# Shaping a minibinder against L-dopachrome isomerase

The target is L-dopachrome isomerase from Agaricomycetes.

Target sequence: MPALVITTNVKVPDIRVFIVEFSKFAAETLSKPEQYISVSYNYDENLSFHGTFDPAFLMVITSLNNINPEANEKYSKAFFGHFKERLGVPGERGYITFYDPGLAYLGHKATTFQTLFGS

Starting binder: GPTPEERQAAIDAGEMALEMLKNFRSANGMLRAHEAEIARKGSMSEGDREKLDALQDETTAAEEVFKGALKRMSPLELEAYRKALAASN

In silico complex, binder last:
């Protein structure tokens, strides 16, 4: 159920190859089974960051029960390091949102996780 | 000796491993609490089974990640991990 949505102005040779590798990296970084990971890579050549079109990224991570200030510091280091290595984006040119919506606010199977796990 | 960059990388690896341990402990705690609730009720609904399976998968994955991280550590990284762990207790 962790969902990672990436928007970037960096084009990679093969988006699916990137996603397959990233999915394994994210599962390890977040300590979650890869079978529960979802990744979206949105290439947007028009993404601007701090007023320029130089390499940059935005990412939203939605995840349950493992989002907190101390953990987020470690996640941030890991993901920014990965993006620098794989996309060439320097650490000052990206933002990551860490969001735990709570069970009642994450839909799955036409219901919520609160209902799925409340029975 | 290690460069300042190598020392900082080891600190980062140690702190990440500590976070992996905390993630494992949290998942395992939720698993144990759910098992105790099922035992207290004396029955298991379909929802109870689904949650149990998910918590088991999460606990297993978190444990494997943590143990794998420790197994890959250099002596410098392991020292940093032990210091981070001691500071957190």
């Amino acid at each position: 159920m962790p969902a990672l949505v990436i928007t970037t102005n960096v084009k990679v040779p093969d988006i699916r190859v990137f996603i397959v590798e990233f999915s394994k990296f994210a599962a390890e970084t977040l300590s979650k089974p890869e079978q529960y990971i979802s990744v979206s890579y949105n290439y947007d050549e028009n993404l601007s960051f701090h007023g320029t079109f130089d390499p940059a990224f935005l990412m939203v991570i939605t995840s349950l029960n493992n989002i907190n200030p101390e953990a987020n510091e470690k996640y941030s280091k890991a993901f920014f390091g990965h993006f620098k290595e794989r996309l060439g984006v320097p650490g000052e040119r990206g933002y990551i949102t860490f969001y735990d919506p709570g069970l009642a606010y994450l839909g799955h199977k036409a219901t919520t996780f609160q209902t799925l796990f409340g029975s | 000796g290690p460069t300042p960059e190598e020392r900082q990388a080891a600190i980062d690896a140690g702190e990440m491993a500590l976070e992996m341990l905390k993630n494992f402990r949290s998942a395992n705690g939720m698993l144990r609490a759910h098992e105790a609730e099922i035992a207290r009720k004396g029955s298991m609904s379909e929802g109870d089974r689904e949650k149990l399976d998910a918590l088991q998968d999460e606990t297993t994955a978190a444990e494997e990640v943590f143990k794998g991280a420790l197994k890959r550590m250099s002596p410098l990284e392991l020292e940093a991990y032990r210091k981070a762990l001691a500071a957190s207790n």

None of these binders has been made or tested; all structures and binding effects are predictions.

## The middle of the interface

The first replacement is Asp57→Val in binder helix 2, where the aspartate hydrogen-bonds to target Gln35 and Tyr36. It appears inconsequential for predicted binding. Valine gives up those bonds but lies against target Pro33 and Tyr36, so nonpolar contact may compensate. The starting design remains the template, the best design so far, on which each variant is built.

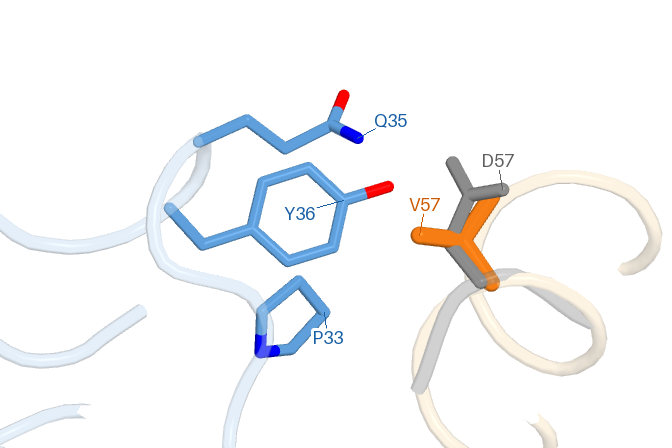
Asp57→Val beside target Pro33, Gln35 and Tyr36, with the old side chain gray, the new one orange and target residues blue. The close-ups each come from a single predicted structure, whose polar contacts are dashed; a bond that most other predictions lack is treated as absent in the text.

Consider Glu15→Lys + Asn23→Leu in helix 1, where Glu15 rests against target Lys74 and Asn23 hydrogen-bonds to target Ser31 and Tyr75. The pair worsens predicted binding greatly, leaving no reliable pose. Lysine may be repelled by Lys74, and a leucine side chain cannot hydrogen-bond, but the effects cannot be separated.

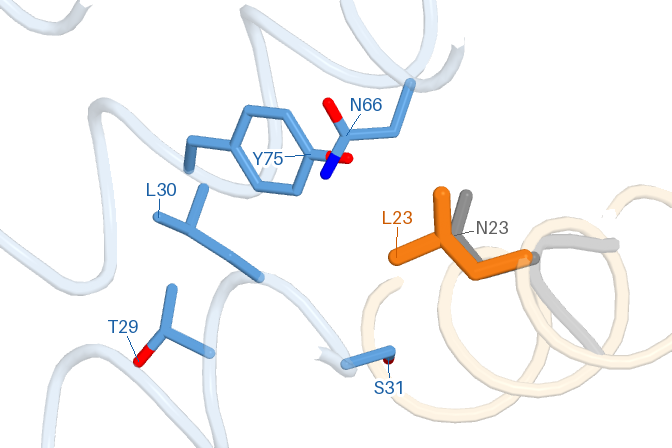
Asn23→Leu, laid onto the template's pose, near target Ser31 and Tyr75.

The binder is next altered by Glu19→Tyr, at a helix 1 position touching target Ala71 and Lys74. Its modelled grip is loosened. The tyrosine reaches further, to target Asn68, Glu70 and Tyr75, but binder Glu15 leaves Lys74 and binder Asn23 loses its bond to Tyr75. The ring seems to make its contacts at its neighbours' expense.

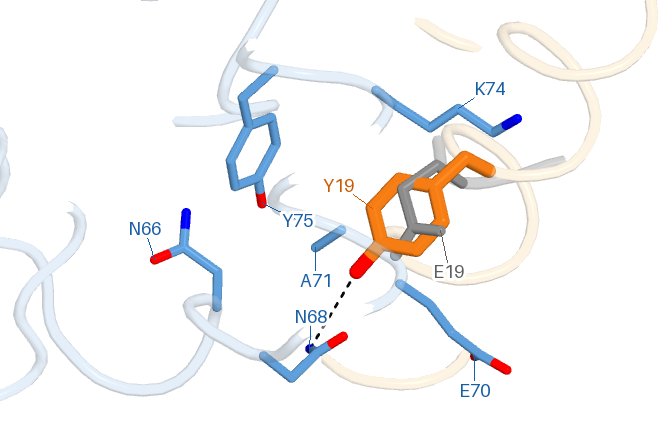
Glu19→Tyr among target Asn68, Glu70, Ala71, Lys74 and Tyr75.

## Along helix 2

Lys51→Arg + Arg72→Trp changes opposite ends of helix 2, where Lys51 lies on target Phe117 and Arg72 forms a salt bridge with target Glu28. Against the template, the pair likely loses on predicted binding, and by a wide margin. The binder cannot be placed with confidence. Losing the salt bridge looks the more drastic change, though neither replacement is tested alone.

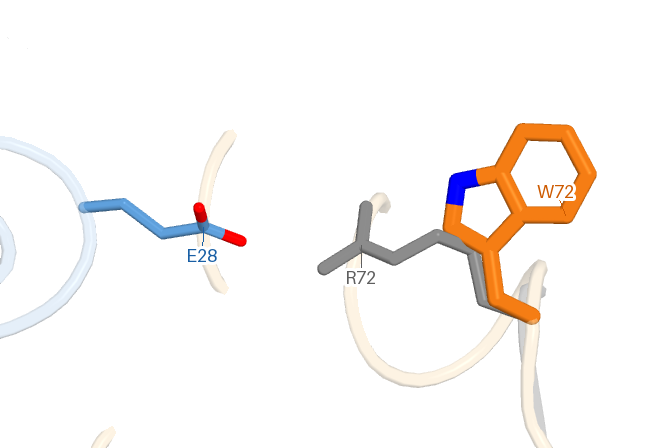
Arg72→Trp, laid onto the template's pose, beside target Glu28.

It is Glu50→Tyr + Ala62→Asn that is evaluated next; Glu50 pairs with target Lys109, while Ala62 only grazes target Ser31. The result is predicted to be a far looser binder than the template. No dependable pose emerges, and either the lost charge pair or crowding at position 62 could be responsible.

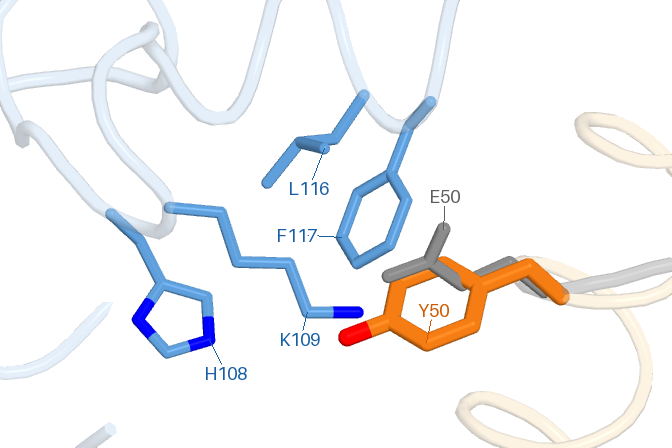
Glu50→Tyr, laid onto the template's pose, near target Lys109, Leu116 and Phe117.

Val65→Ala, applied where the valine touches target Glu28, yields a tighter binder in the prediction and becomes the template. Alanine still meets Glu28, binder Met20 now reaches it too, and binder Ala61 gains contact with target Lys32. Trimming the branched side chain probably lets both helices settle more snugly, and alanine also suits a helix better.

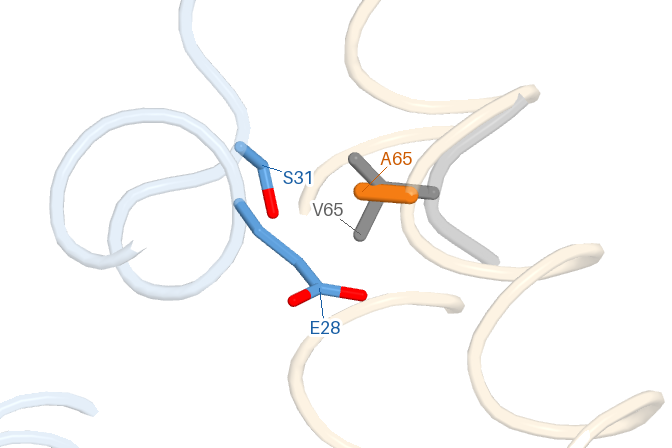
Val65→Ala beside target Glu28 and Ser31.

## The face shared by helices 1 and 2

Met20→Arg + Asn23→Arg replaces the helix 1 methionine lying on target Glu28 and the asparagine bonded to target Ser31 and Tyr75. It appears severely detrimental to predicted binding, with no trustworthy pose. Arginine might in principle pair with Glu28, but two long, charged side chains may be more than this space accepts.

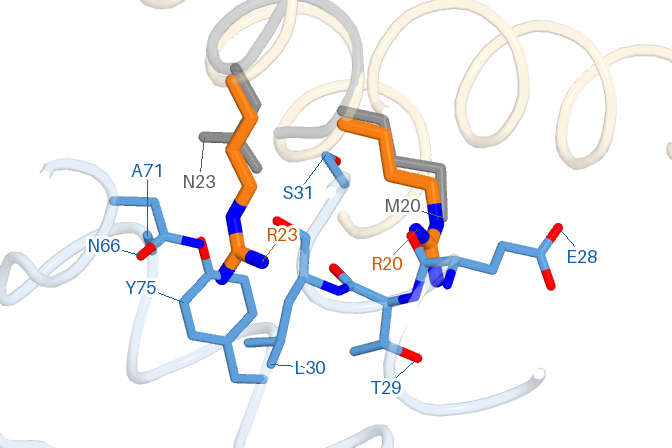
Met20→Arg + Asn23→Arg, laid onto the template's pose, near target Glu28, Ser31 and Tyr75.

Consider Met16→Glu + Ala54→Met, with Met16 of helix 1 resting on target Lys74 and Tyr75, and Ala54 of helix 2 on target Phe117. This variant worsens computed binding sharply. Met54 extends its contacts to target Met1 and Tyr36, whereas Glu16 merely brushes target Ala78. Lost nonpolar packing at position 16 is the likelier cause, though it is not isolated.

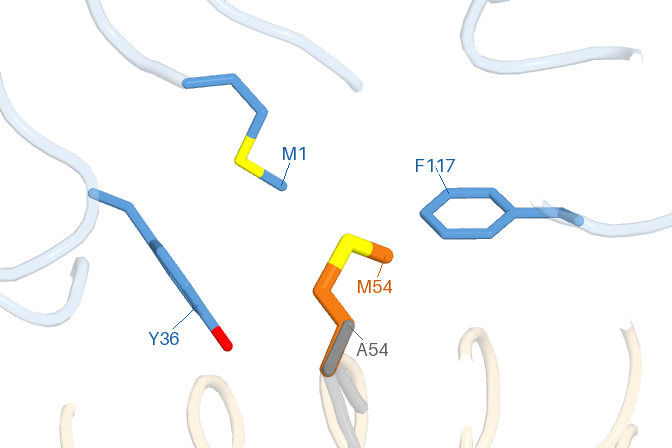
Ala54→Met among target Met1, Tyr36 and Phe117.

The binder is now altered by Ala62→Leu, at the helix 2 alanine that just reaches target Ser31. Its predicted grip is greatly loosened, and no convincing pose remains. There is probably no room for a larger side chain against this target loop, which could also explain the earlier variant carrying Asn62. A light contact need not mean free space.

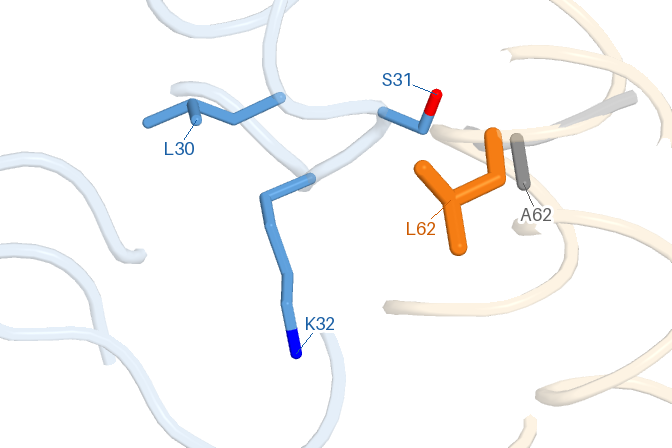
Ala62→Leu, laid onto the template's pose, beside target Leu30, Ser31 and Lys32.

Gly47→Pro + Ala54→Tyr changes a helix 2 glycine that skims target Leu116, Phe117 and Gly118, and the alanine on Phe117. Against the template, the pair likely wins on predicted binding, and both replacements are carried forward. Tyr54 lies against target Tyr36 and Phe117 and hydrogen-bonds to the backbone of target Met1, although binder Glu50 and Glu58 lose some packing. Filling this aromatic patch is a plausible explanation, but Pro47, which hardly contacts the target, may help by stiffening the start of the helix.

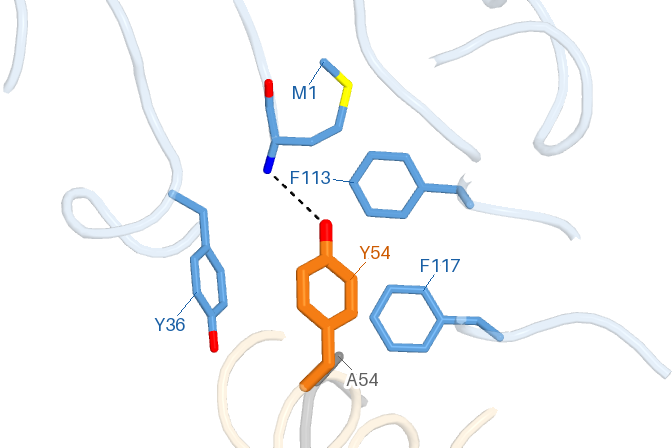
Ala54→Tyr among target Met1, Tyr36, Phe113 and Phe117.

It is Asn23→Asp that is evaluated here, again at the residue bonded to target Ser31 and Tyr75, and the result is modelled as a far looser binder. Aspartate keeps the bond to Ser31 but loses Tyr75; binder Tyr54 also loses its bond to target Met1, and binder Ala65 shifts from target Glu28 to Ser31. Since the size is nearly unchanged, the site seems to want a neutral amide that can donate a hydrogen bond.

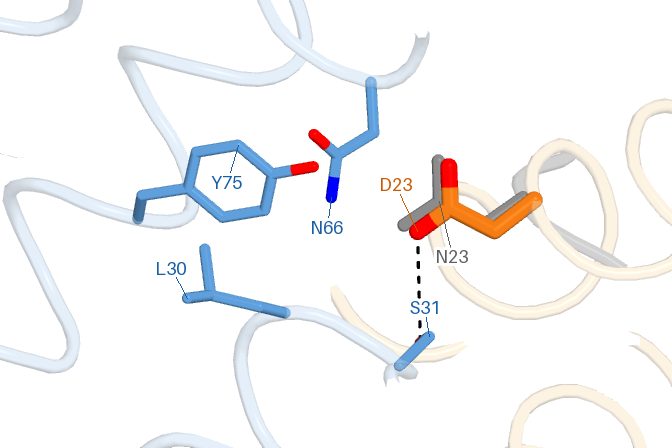
Asn23→Asp near target Leu30, Ser31, Asn66 and Tyr75.

## Helix 3 and the flanks of the interface

Leu76→Glu, applied to a helix 3 residue with no lasting target contact, yields a binder predicted to be equivalent to the template, which stays unchanged. The glutamate also lies away from the target, presumably why its charge matters little.

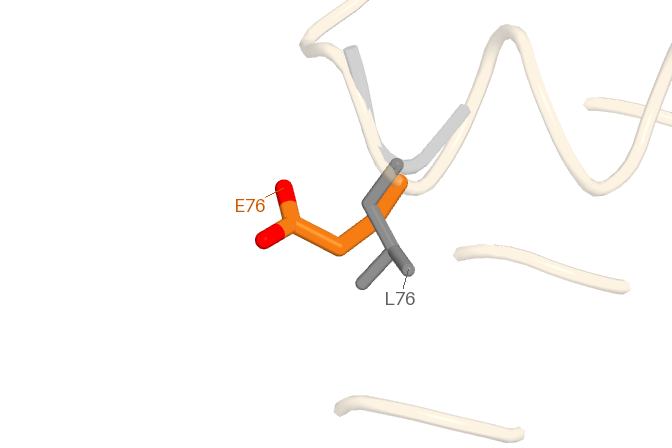
Leu76→Glu, with no target residue close enough to draw.

Glu19→Gln, at the helix 1 position resting on target Ala71 and Lys74, appears beneficial to predicted binding and enters the template. Glutamine keeps those contacts, and binder Met16 gains contact with target Thr29. Removing a negative charge near target Glu70 may ease repulsion without the bulk that tyrosine brings here.

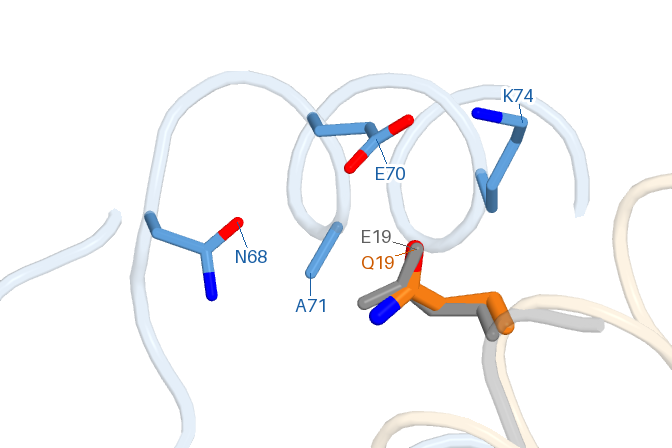
Glu19→Gln near target Asn68, Glu70, Ala71 and Lys74.

Consider Met16→Tyr + Glu50→Asp, where Met16 nestles among target Thr29, Lys74 and Tyr75, and Glu50 pairs with target Lys109 and touches Leu116. Together they tend to worsen predicted binding. Tyr16 makes only glancing contacts, Asp50 makes no steady ones, and binder Glu15, Met20 and Tyr54 lose packing, despite gains at binder Asp12 and Ala65. The rigid ring may fit poorly where methionine can bend, and aspartate seems too short to reach Lys109.

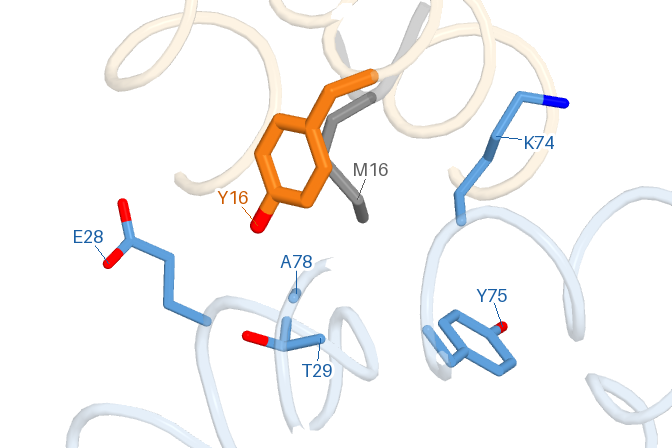
Met16→Tyr near target Glu28, Thr29, Lys74, Tyr75 and Ala78.

The binder is altered in helix 2 by Glu50→Val + Ala69→His, replacing the partner of target Lys109 and an alanine with no regular target contact. Its computed grip stays about as it was, and the template is retained. Val50 lies on target Leu116 and Phe117, His69 grazes target Glu28, and binder Tyr54 trades its bond to target Met1 for packing. Nonpolar contact may offset the missing salt bridge.

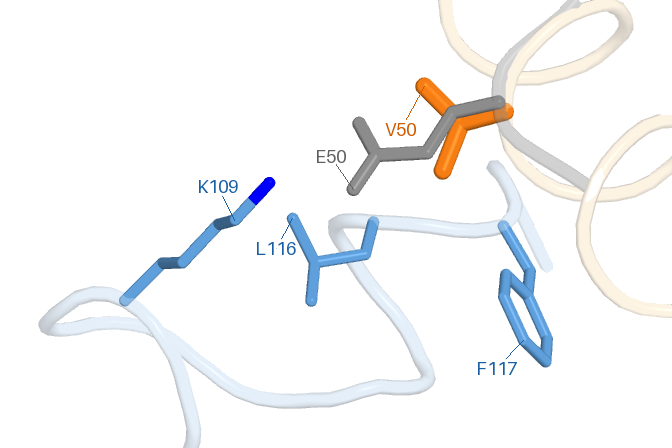
Glu50→Val beside target Lys109, Leu116 and Phe117.

Lys51→Gln changes the helix 2 lysine lying on target Phe117. Against the template, it likely ties on predicted binding and is not carried forward. Glutamine rests on the same ring, suggesting that this contact depends on the side chain's carbon stem more than on its charge.

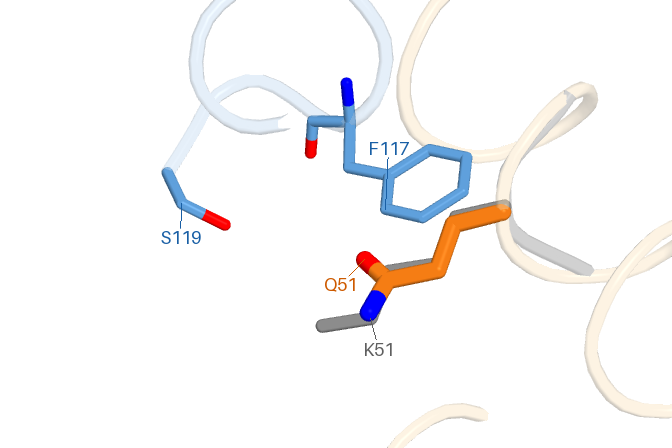
Lys51→Gln beside target Phe117 and Ser119.

## The interface as a whole

The best design carries Glu19→Gln + Gly47→Pro + Ala54→Tyr + Val65→Ala. It is predicted to bind far better than the start, with a confidently modelled interface.

Final binder: GPTPEERQAAIDAGEMALQMLKNFRSANGMLRAHEAEIARKGSMSEPDREKLDYLQDETTAAEEAFKGALKRMSPLELEAYRKALAASN

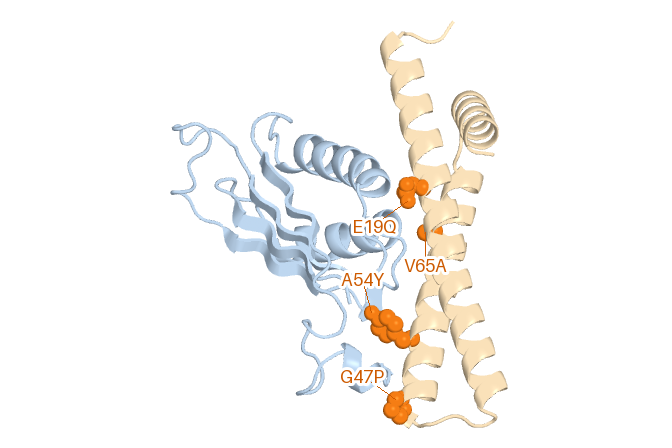
The final complex, with the target pale blue, the binder pale orange and side chains that differ from the start as orange spheres.

On binder helix 1, the predictions favor neutral amides: Asn23 to hydrogen-bond with target Ser31 and Tyr75, and Gln19 against target Ala71 and Lys74. Aspartate at 23 and tyrosine at 19 are best avoided. Flexible, nonpolar Met16 seems to suit the target's Thr29, Lys74 and Tyr75, although that evidence comes only from paired replacements.

On helix 2, they favor small side chains opposite target Glu28 to Lys32, with alanine preferred to leucine at 62 and to valine at 65. The target's aromatic patch of Tyr36, Phe113 and Phe117 accepts more bulk, and Tyr54 is favored there together with Pro47. Binder positions 50, 51 and 57 tolerate the replacements that preserve packing.

Around this core, the best design keeps salt bridges from binder Asp12 and Glu15 to target Lys77, and from binder Lys22, Glu50, Glu58 and Arg72 to target Glu70, Lys109, Lys32 and Glu28, respectively, though none is tested alone. Overall, the predictions favor side chains sized to their site over larger ones that gain contacts by displacing their neighbours.